# Changing a minibinder against a Micromonospora flavin reductase

An asparagine on a helix of the target, a flavin reductase from Micromonospora, offered both its side chain and its backbone for hydrogen bonding. Around it lay a stretch of hydrophobic residues and several arginines. The starting design, a 63-residue minibinder, met this surface with two helices.

Target sequence: MGDYPALHAPSRPDWACTVCGDEWPCPTRKRQLVELFGGNVRALVGYLRPYLVVANTELGRLSTRQVVERFIGWCARPPRGGWGGRVRKRQV

Starting binder: NLKLSRKEKIRRLKRKIRLGEDGMRAALREARERGEEKSPYFKENYRFFRNVRRRAQRKLAAL

Co-folded model of the target and the binder:
């Protein structure tokens, strides 16, 4: 049985993506979530809030401001060149 | 988590209060930057973090 596409899920307590190793939510997961919610920022943020609260207790090295930005701060920004704290280069 | 010390419970609750404060501040800043202070989205976001702070404050007071 071959592998099916892996879910880009957070590992705990470090909150790294189980597939790519980037900080979760990783760029791939952000794109998947935007598509899943059809660009509905309100629904996307609602989905992420429970993760944010759990992550806040486990990511003690981040300030609470950094936790808010990492999990939901990116949701309201227009997607023009990439997602999250790492911006992937795009050729136009 | 029945094994958390009282000191650790207090520390976690204070961090939740700070999370609520930072979340409310971020929601208001974003709403002002976008001119959307009355939208349901930003009101819900602000209320969520206010509730996080309130619940943590009540729990801290009960210790």
């Amino acid at each position: 049985m071959g592998d099916y596409p892996a879910l880009h899920a957070p590992s705990r307590p470090d909150w790294a993506c189980t597939v790519c190793g980037d900080e979760w939510p990783c760029p791939t997961r952000k794109r998947q979530l935007v598509e899943l919610f059809g660009g509905n920022v309100r629904a996307l943020v609602g989905y992420l809030r429970p993760y944010l609260v759990v992550a806040n207790t486990e990511l003690g090295r981040l300030s609470t401001r950094q936790v808010v930005e990492r999990f939901i701060g990116w949701c309201a920004r227009p997607p023009r060149g990439g997602w999250g704290g790492r911006v992937r280069k795009r050729q136009v | 988590n029945l094994k958390l010390s009282r000191k650790e419970k207090i520390r976690r609750l204070k961090r939740k209060i700070r999370l609520g404060e930072d979340g409310m501040r971020a929601a208001l800043r974003e709403a002002r930057e976008r001119g959307e202070e009355k939208s349901p989205y930003f009101k819900e976001n602000y209320r969520f973090f206010r509730n996080v702070r309130r619940r943590a404050q009540r729990k801290l007071a009960a210790l």

All structures and binding effects described here were predicted by computation, and none was measured in an experiment.

On the binder's first helix, R15 hydrogen-bonded to that asparagine, target N56, and to the backbone of target L59 and L62. Binder R18, L19 and D22 gathered around target T64, while binder R34 reached target A76. The second helix set Y41, E44, N45, F48 and F49 against a patch that included target R42, R49, L52 and I72. Each round below altered the incumbent, the best design up to that point, and was judged against it.

## Round 1: A26Y

A26Y probably left the binder holding the target about as tightly, according to the prediction. The alanine, on the first helix, had only grazed target V68. Tyrosine lay against target V68, I72 and G73 and hydrogen-bonded to the backbone of I72. The added contact brought no clear benefit, so the starting design remained the incumbent.

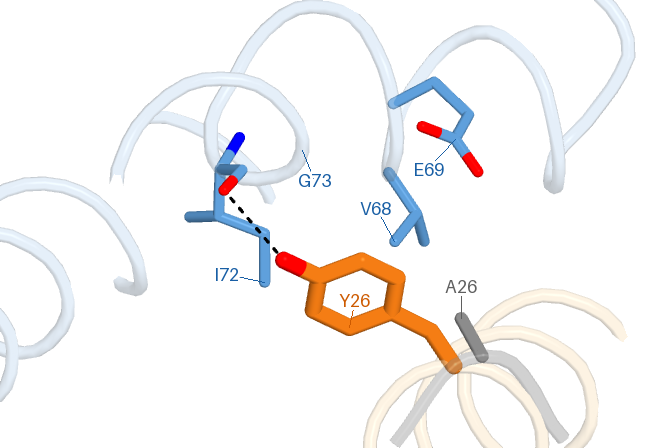
A26Y near target V68, E69, I72 and G73, with the old side chain in gray, the new one in orange and target residues in blue. Each close-up shows one of several predicted models, with close polar atoms joined by dashes; the text counts only contacts that most of the models share.

## Round 2: E44D

The predicted binding call for E44D was a gain. On the second helix, glutamate had rested against target R42 and formed a salt bridge with it. The shorter aspartate kept the bridge without the packing, and elsewhere binder E30 gained a salt bridge to target R77. A less flexible acid may have paired with the arginine at lower cost, or let the binder settle differently. D44 was carried forward.

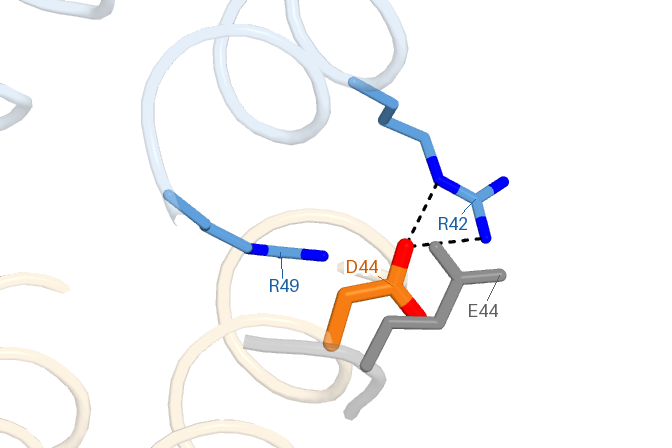
E44D beside target R42 and R49.

## Round 3: E36Q

With E36Q, computed binding came out about equal to the incumbent's. This binder loop position made no lasting contact with the target as either glutamate or glutamine, which plausibly explains why removing its charge mattered little. The incumbent stayed.

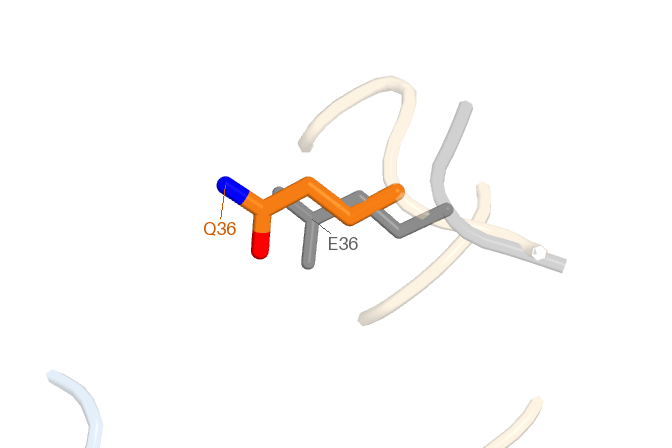
E36Q, with no target residue near enough to be drawn.

## Round 4: F48Y

F48Y was annotated in the prediction as affinity-reducing. Both rings lay against target R49 and V53 from the second helix, but contacts shifted elsewhere. Binder L19 gained target V53, while binder R34 and Y41 lost their packing against target A76, and binder F49 lost target V68. Accommodating the hydroxyl may have nudged the binder away from those residues. F48 was retained.

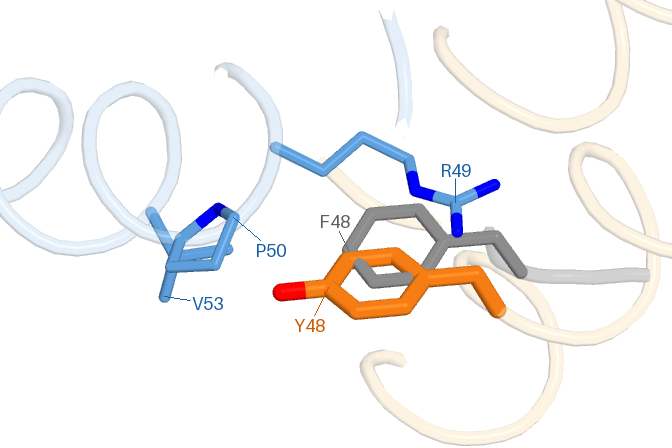
F48Y beside target R49, P50 and V53.

## Round 5: K16I, G23A, R34K and D44L

Together, K16I, G23A, R34K and D44L were predicted to leave the binder holding far less tightly. Binder K16 and G23, on the first helix, had only skimmed the target. Binder R34, however, had hydrogen-bonded to the backbone of target A76, and binder D44 had made a salt bridge to target R42 that leucine cannot form. The variant could not be placed reliably, leaving its contacts unknown, and it was dropped.

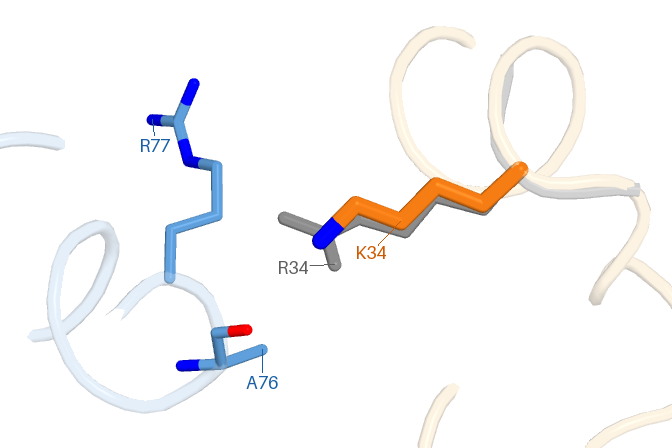
R34K near target A76 and R77, with the variant laid onto the earlier design's pose.

## Round 6: R15K, L19Q, R34W and D44Q

For R15K, L19Q, R34W and D44Q, the computed call was a large loss. No dependable binding geometry emerged. Lysine could hardly have reproduced the hydrogen bonds from binder R15 to target N56, L59 and L62, and glutamine put a polar group where binder L19 had met target L52. The other changes removed the arginine facing target A76 and the charge facing target R42. Any of these might have contributed, and none was kept.

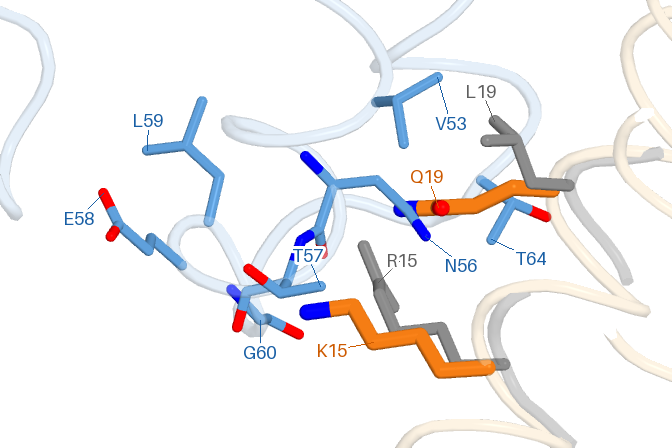
R15K and L19Q overlaid on the earlier pose, near target residues including N56, L59 and T64.

## Round 7: K16H, L19F, F48Y and F49M

With K16H, L19F, F48Y and F49M, modelled binding came out far weaker than the incumbent's. Binder K16 had been peripheral, but L19 and F49 had both leaned on target L52, with F49 also covering target V68 and I72. Reshaping this hydrophobic cluster may have spoiled its fit, and F48Y had already been unfavorable alone. The variant's placement was too uncertain to say more, and the incumbent stood.

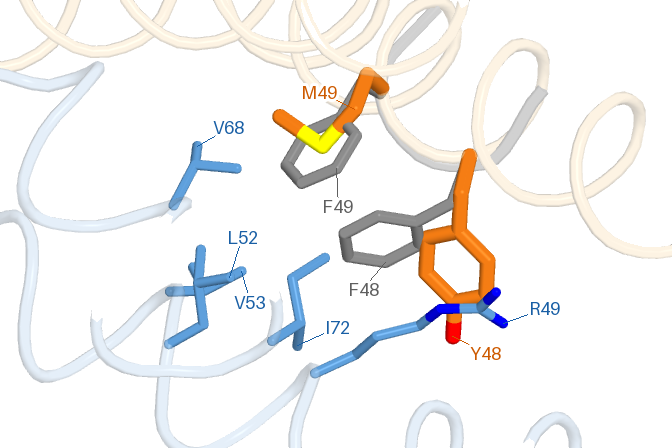
F48Y and F49M overlaid on the earlier pose, with target R49, L52, V53, V68 and I72.

## Round 8: D22Y

The prediction marked D22Y as roughly affinity-neutral. On the first helix, aspartate had hydrogen-bonded to target T64 and the backbone of R65. Tyrosine gave up those bonds but still touched both residues and reached target V68. Binder R12 and K16 gained contact with target T57, while binder R15 rearranged and lost its bond to target L59. Gains and losses may have cancelled, and D22 stayed.

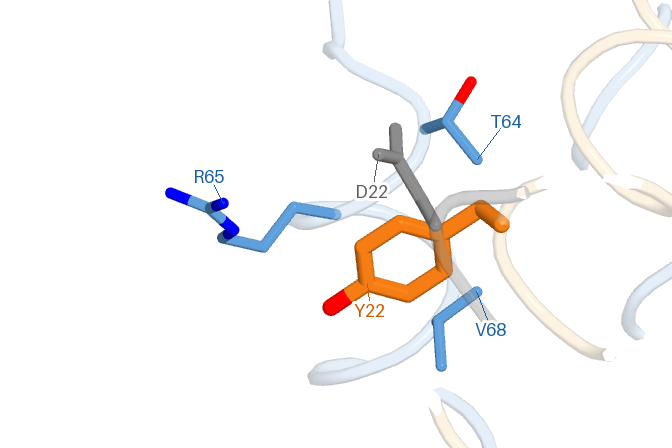
D22Y beside target T64, R65 and V68.

## Round 9: R15L, D22Q, R34Q and Y41S

R15L, D22Q, R34Q and Y41S left the binder with a much looser expected hold on the target. Leucine could not supply the side-chain hydrogen bonds of binder R15, and serine lacked the ring that binder Y41 had spread over target V41, R42, V45 and A76. The binder's polar partners for target T64 and A76 changed too. No trustworthy complex was obtained, so the causes remained entangled, and the set was discarded.

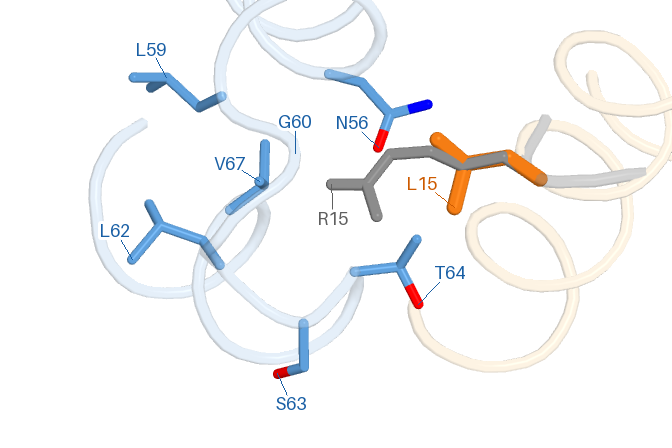
R15L overlaid on the earlier pose, near target residues including N56, L59, L62 and T64.

## Round 10: L19A, R34M, P40L and D44S

The modelled call for L19A, R34M, P40L and D44S was a heavy loss. The binder adopted a different pose, with its A19 against target Y4 and its M34 against target P50, Y51 and V54. Binder S44 just brushed target L36 and F37, and binder position 40 lost its faint touch on target R42. Trimming the leucine and removing the charged contacts perhaps left too little to hold the original arrangement. The incumbent was unchanged.

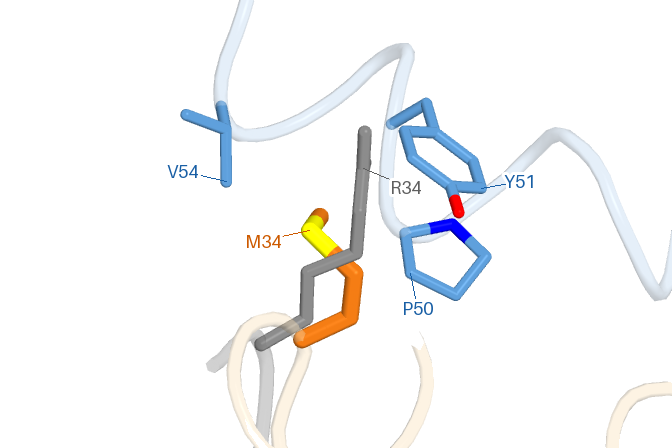
R34M near target P50, Y51 and V54, with the old binder laid onto the new pose.

## Round 11: L19N, E30D, R34W and Y41W

With L19N, E30D, R34W and Y41W, predicted binding was far weaker than the incumbent's. These changes made the binder's contact with target L52 polar, shortened the acid paired with target R77, and introduced bulky rings where binder R34 and Y41 had met target A76. Crowding or lost hydrophobic contact could explain the result, but no reliable structure was available to check. The variant was set aside.

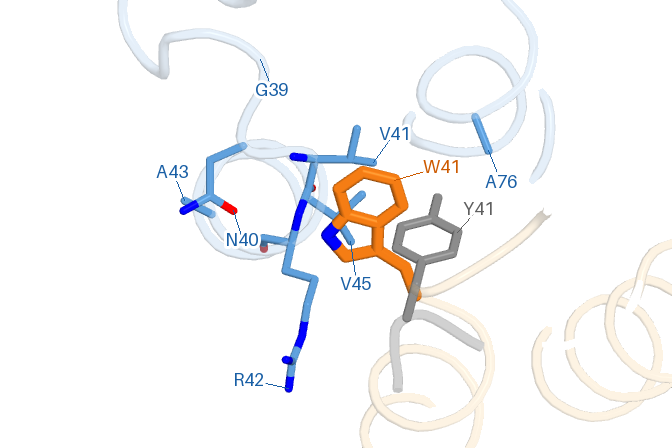
Y41W overlaid on the earlier pose, near target residues including V41, R42, V45 and A76.

## Round 12: E30R, P40S, N45H and F48W

The computed annotation for E30R, P40S, N45H and F48W was strongly affinity-reducing. E30R reversed the charge facing target R77, which would be expected to turn attraction into repulsion. On the binder's second helix, P40 had scarcely met the target, but N45 had hydrogen-bonded to target R49 and F48 had lain against it. Larger rings there may have fitted poorly. The binding mode was unresolved, and the changes were not adopted.

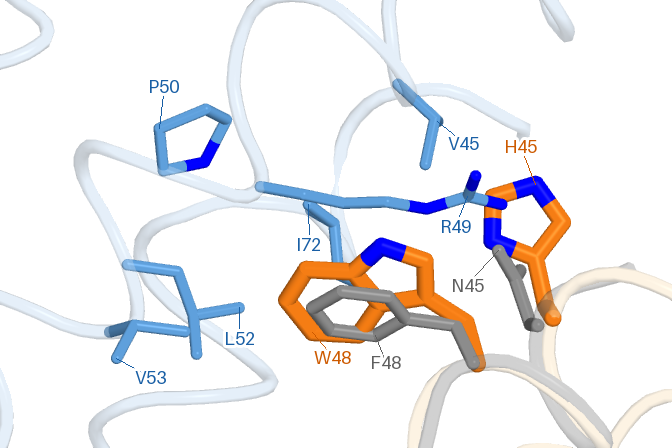
N45H and F48W overlaid on the earlier pose, near target residues including V45, R49 and V53.

## Round 13: R34K

R34K alone probably left the binder far less tightly bound, as modelled. The arginine had bonded to the backbone of target A76 and rested against A76 and R77, despite the latter's like charge. Lysine kept the charge, yet the variant found no convincing placement, suggesting that arginine's shape or hydrogen-bonding geometry mattered. This change might have sufficed for the loss in round 5. R34 stayed.

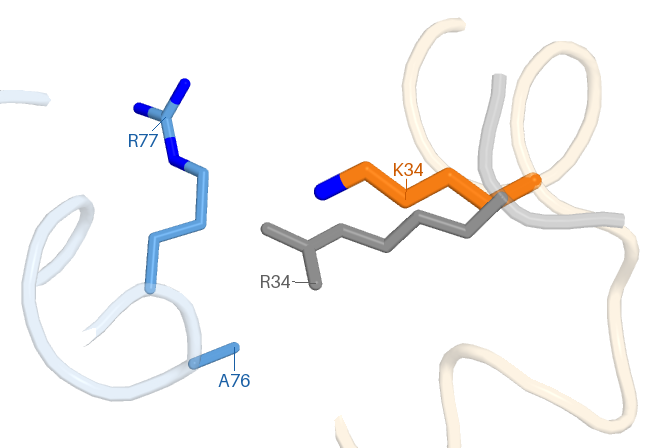
R34K alone, overlaid on the earlier pose beside target A76 and R77.

## Round 14: R34Q

The predicted call for R34Q was a loss. Glutamine preserved the hydrogen bond to the backbone of target A76 but not the arginine's packing. Binder Y41 also lost target A76, and binder F49 lost target V68. The milder penalty than with lysine suggested that a flat hydrogen-bond donor could do part of arginine's job. The incumbent kept R34.

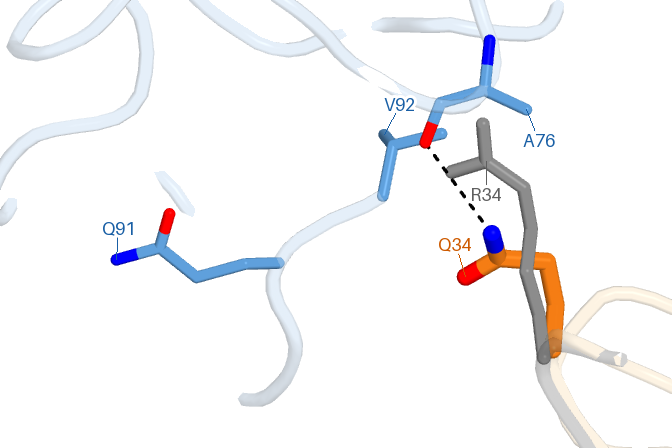
R34Q with target A76, Q91 and V92, the old binder laid onto the new pose.

## Round 15: F48E

With F48E, computed binding fell far below the incumbent's. An acid might seem a natural partner for target R49, but the phenylalanine had provided a nonpolar surface against both R49 and V53. The variant's contacts could not be established. Taken with F48Y, the result suggested that this position disfavored added polarity, and F48 remained.

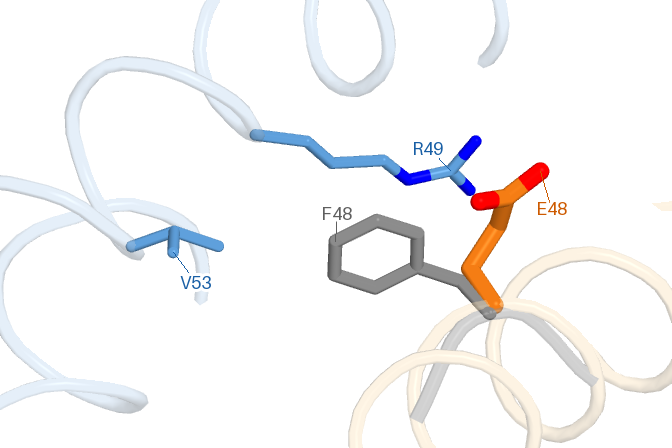
F48E overlaid on the earlier pose beside target R49 and V53.

## Round 16: K16Y, R25E, A26S and E36Q

K16Y, R25E, A26S and E36Q were together predicted to be affinity-enhancing. Where binder K16 had only grazed target V53 and N56, tyrosine lay across V53, N56 and T57 and hydrogen-bonded to the backbone of V53. Binder E25 brought an opposite charge just within reach of target R65, where R25 had made no stable contact. Binder S26 still only brushed target V68, and binder Q36 stayed clear. Elsewhere, binder R12 gained target T57 and binder F48 lost target V53.

The tyrosine offered the most visible explanation, but it was never tested alone, so the credit belonged to the set. All four changes joined D44 in the new incumbent.

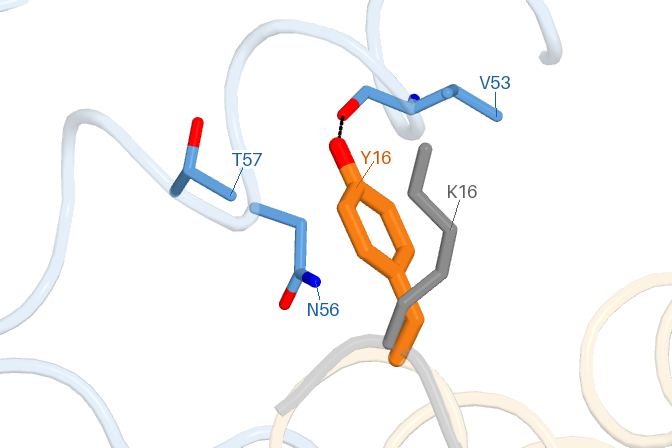
K16Y beside target V53, N56 and T57.

## Round 17: R18K

In the prediction, R18K left the binder holding the target far less tightly. This first-helix arginine had simply rested against target T64, and the lysine variant could not be positioned with confidence. That modest contact did not explain so large an effect. R18 was retained.

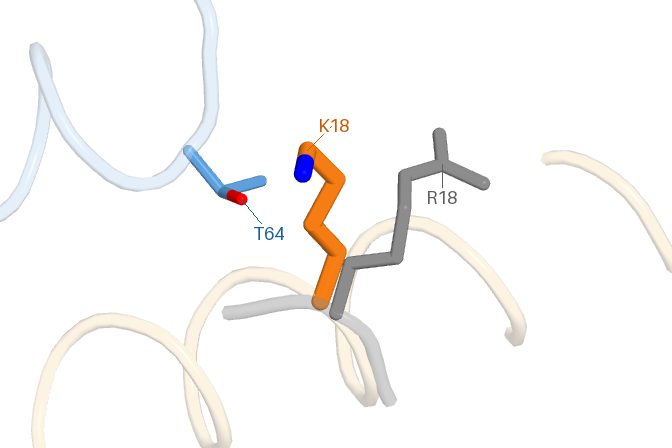
R18K overlaid on the earlier pose beside target T64.

## The final design

The best design overall came from round 16 and carried K16Y, R25E, A26S, E36Q and E44D. Its predicted binding was far better than the starting design's, and its interface was modelled with confidence.

Final binder: NLKLSRKEKIRRLKRYIRLGEDGMESALREARERGQEKSPYFKDNYRFFRNVRRRAQRKLAAL

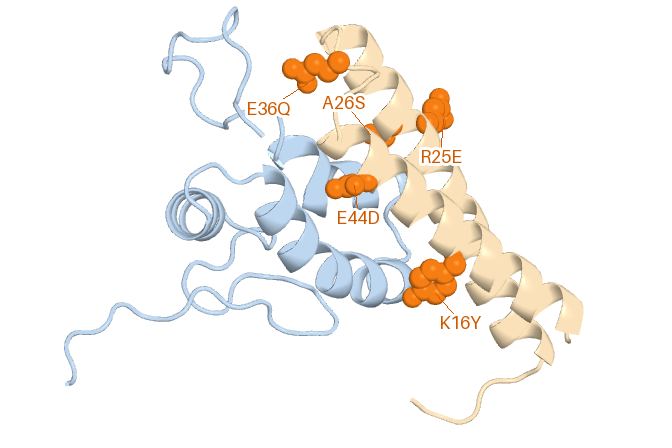
The whole final complex, with the target in pale blue, the binder in pale orange and side chains that differ from the start as orange spheres.

## What this target wants from a binder

On the binder's first helix, the predictions favored a design with R15 bonding to target N56 and the adjoining loop, and hydrophobic L19 against target L52, although both were varied only in groups. They favored binder Y16 across target V53, N56 and T57, in company with binder E25, S26 and Q36. Arginine was preferred at binder positions 18 and 34, even though the final model no longer showed R34 bonded to target A76. Binder positions 22 and 26 tolerated tyrosine without clear benefit.

On the second helix, the predictions favored a short acid at position 44 for target R42 and phenylalanine at 48 against target R49. The best design also kept aromatic Y41 over target V41 and V45, polar N45 bonded to target R49, and hydrophobic F49 on target L52, V68 and I72, none of which was tested singly.

The predictions argued against treating lysine as a stand-in for arginine at binder positions 18 and 34, adding polarity at 48, or replacing several established contact residues at once.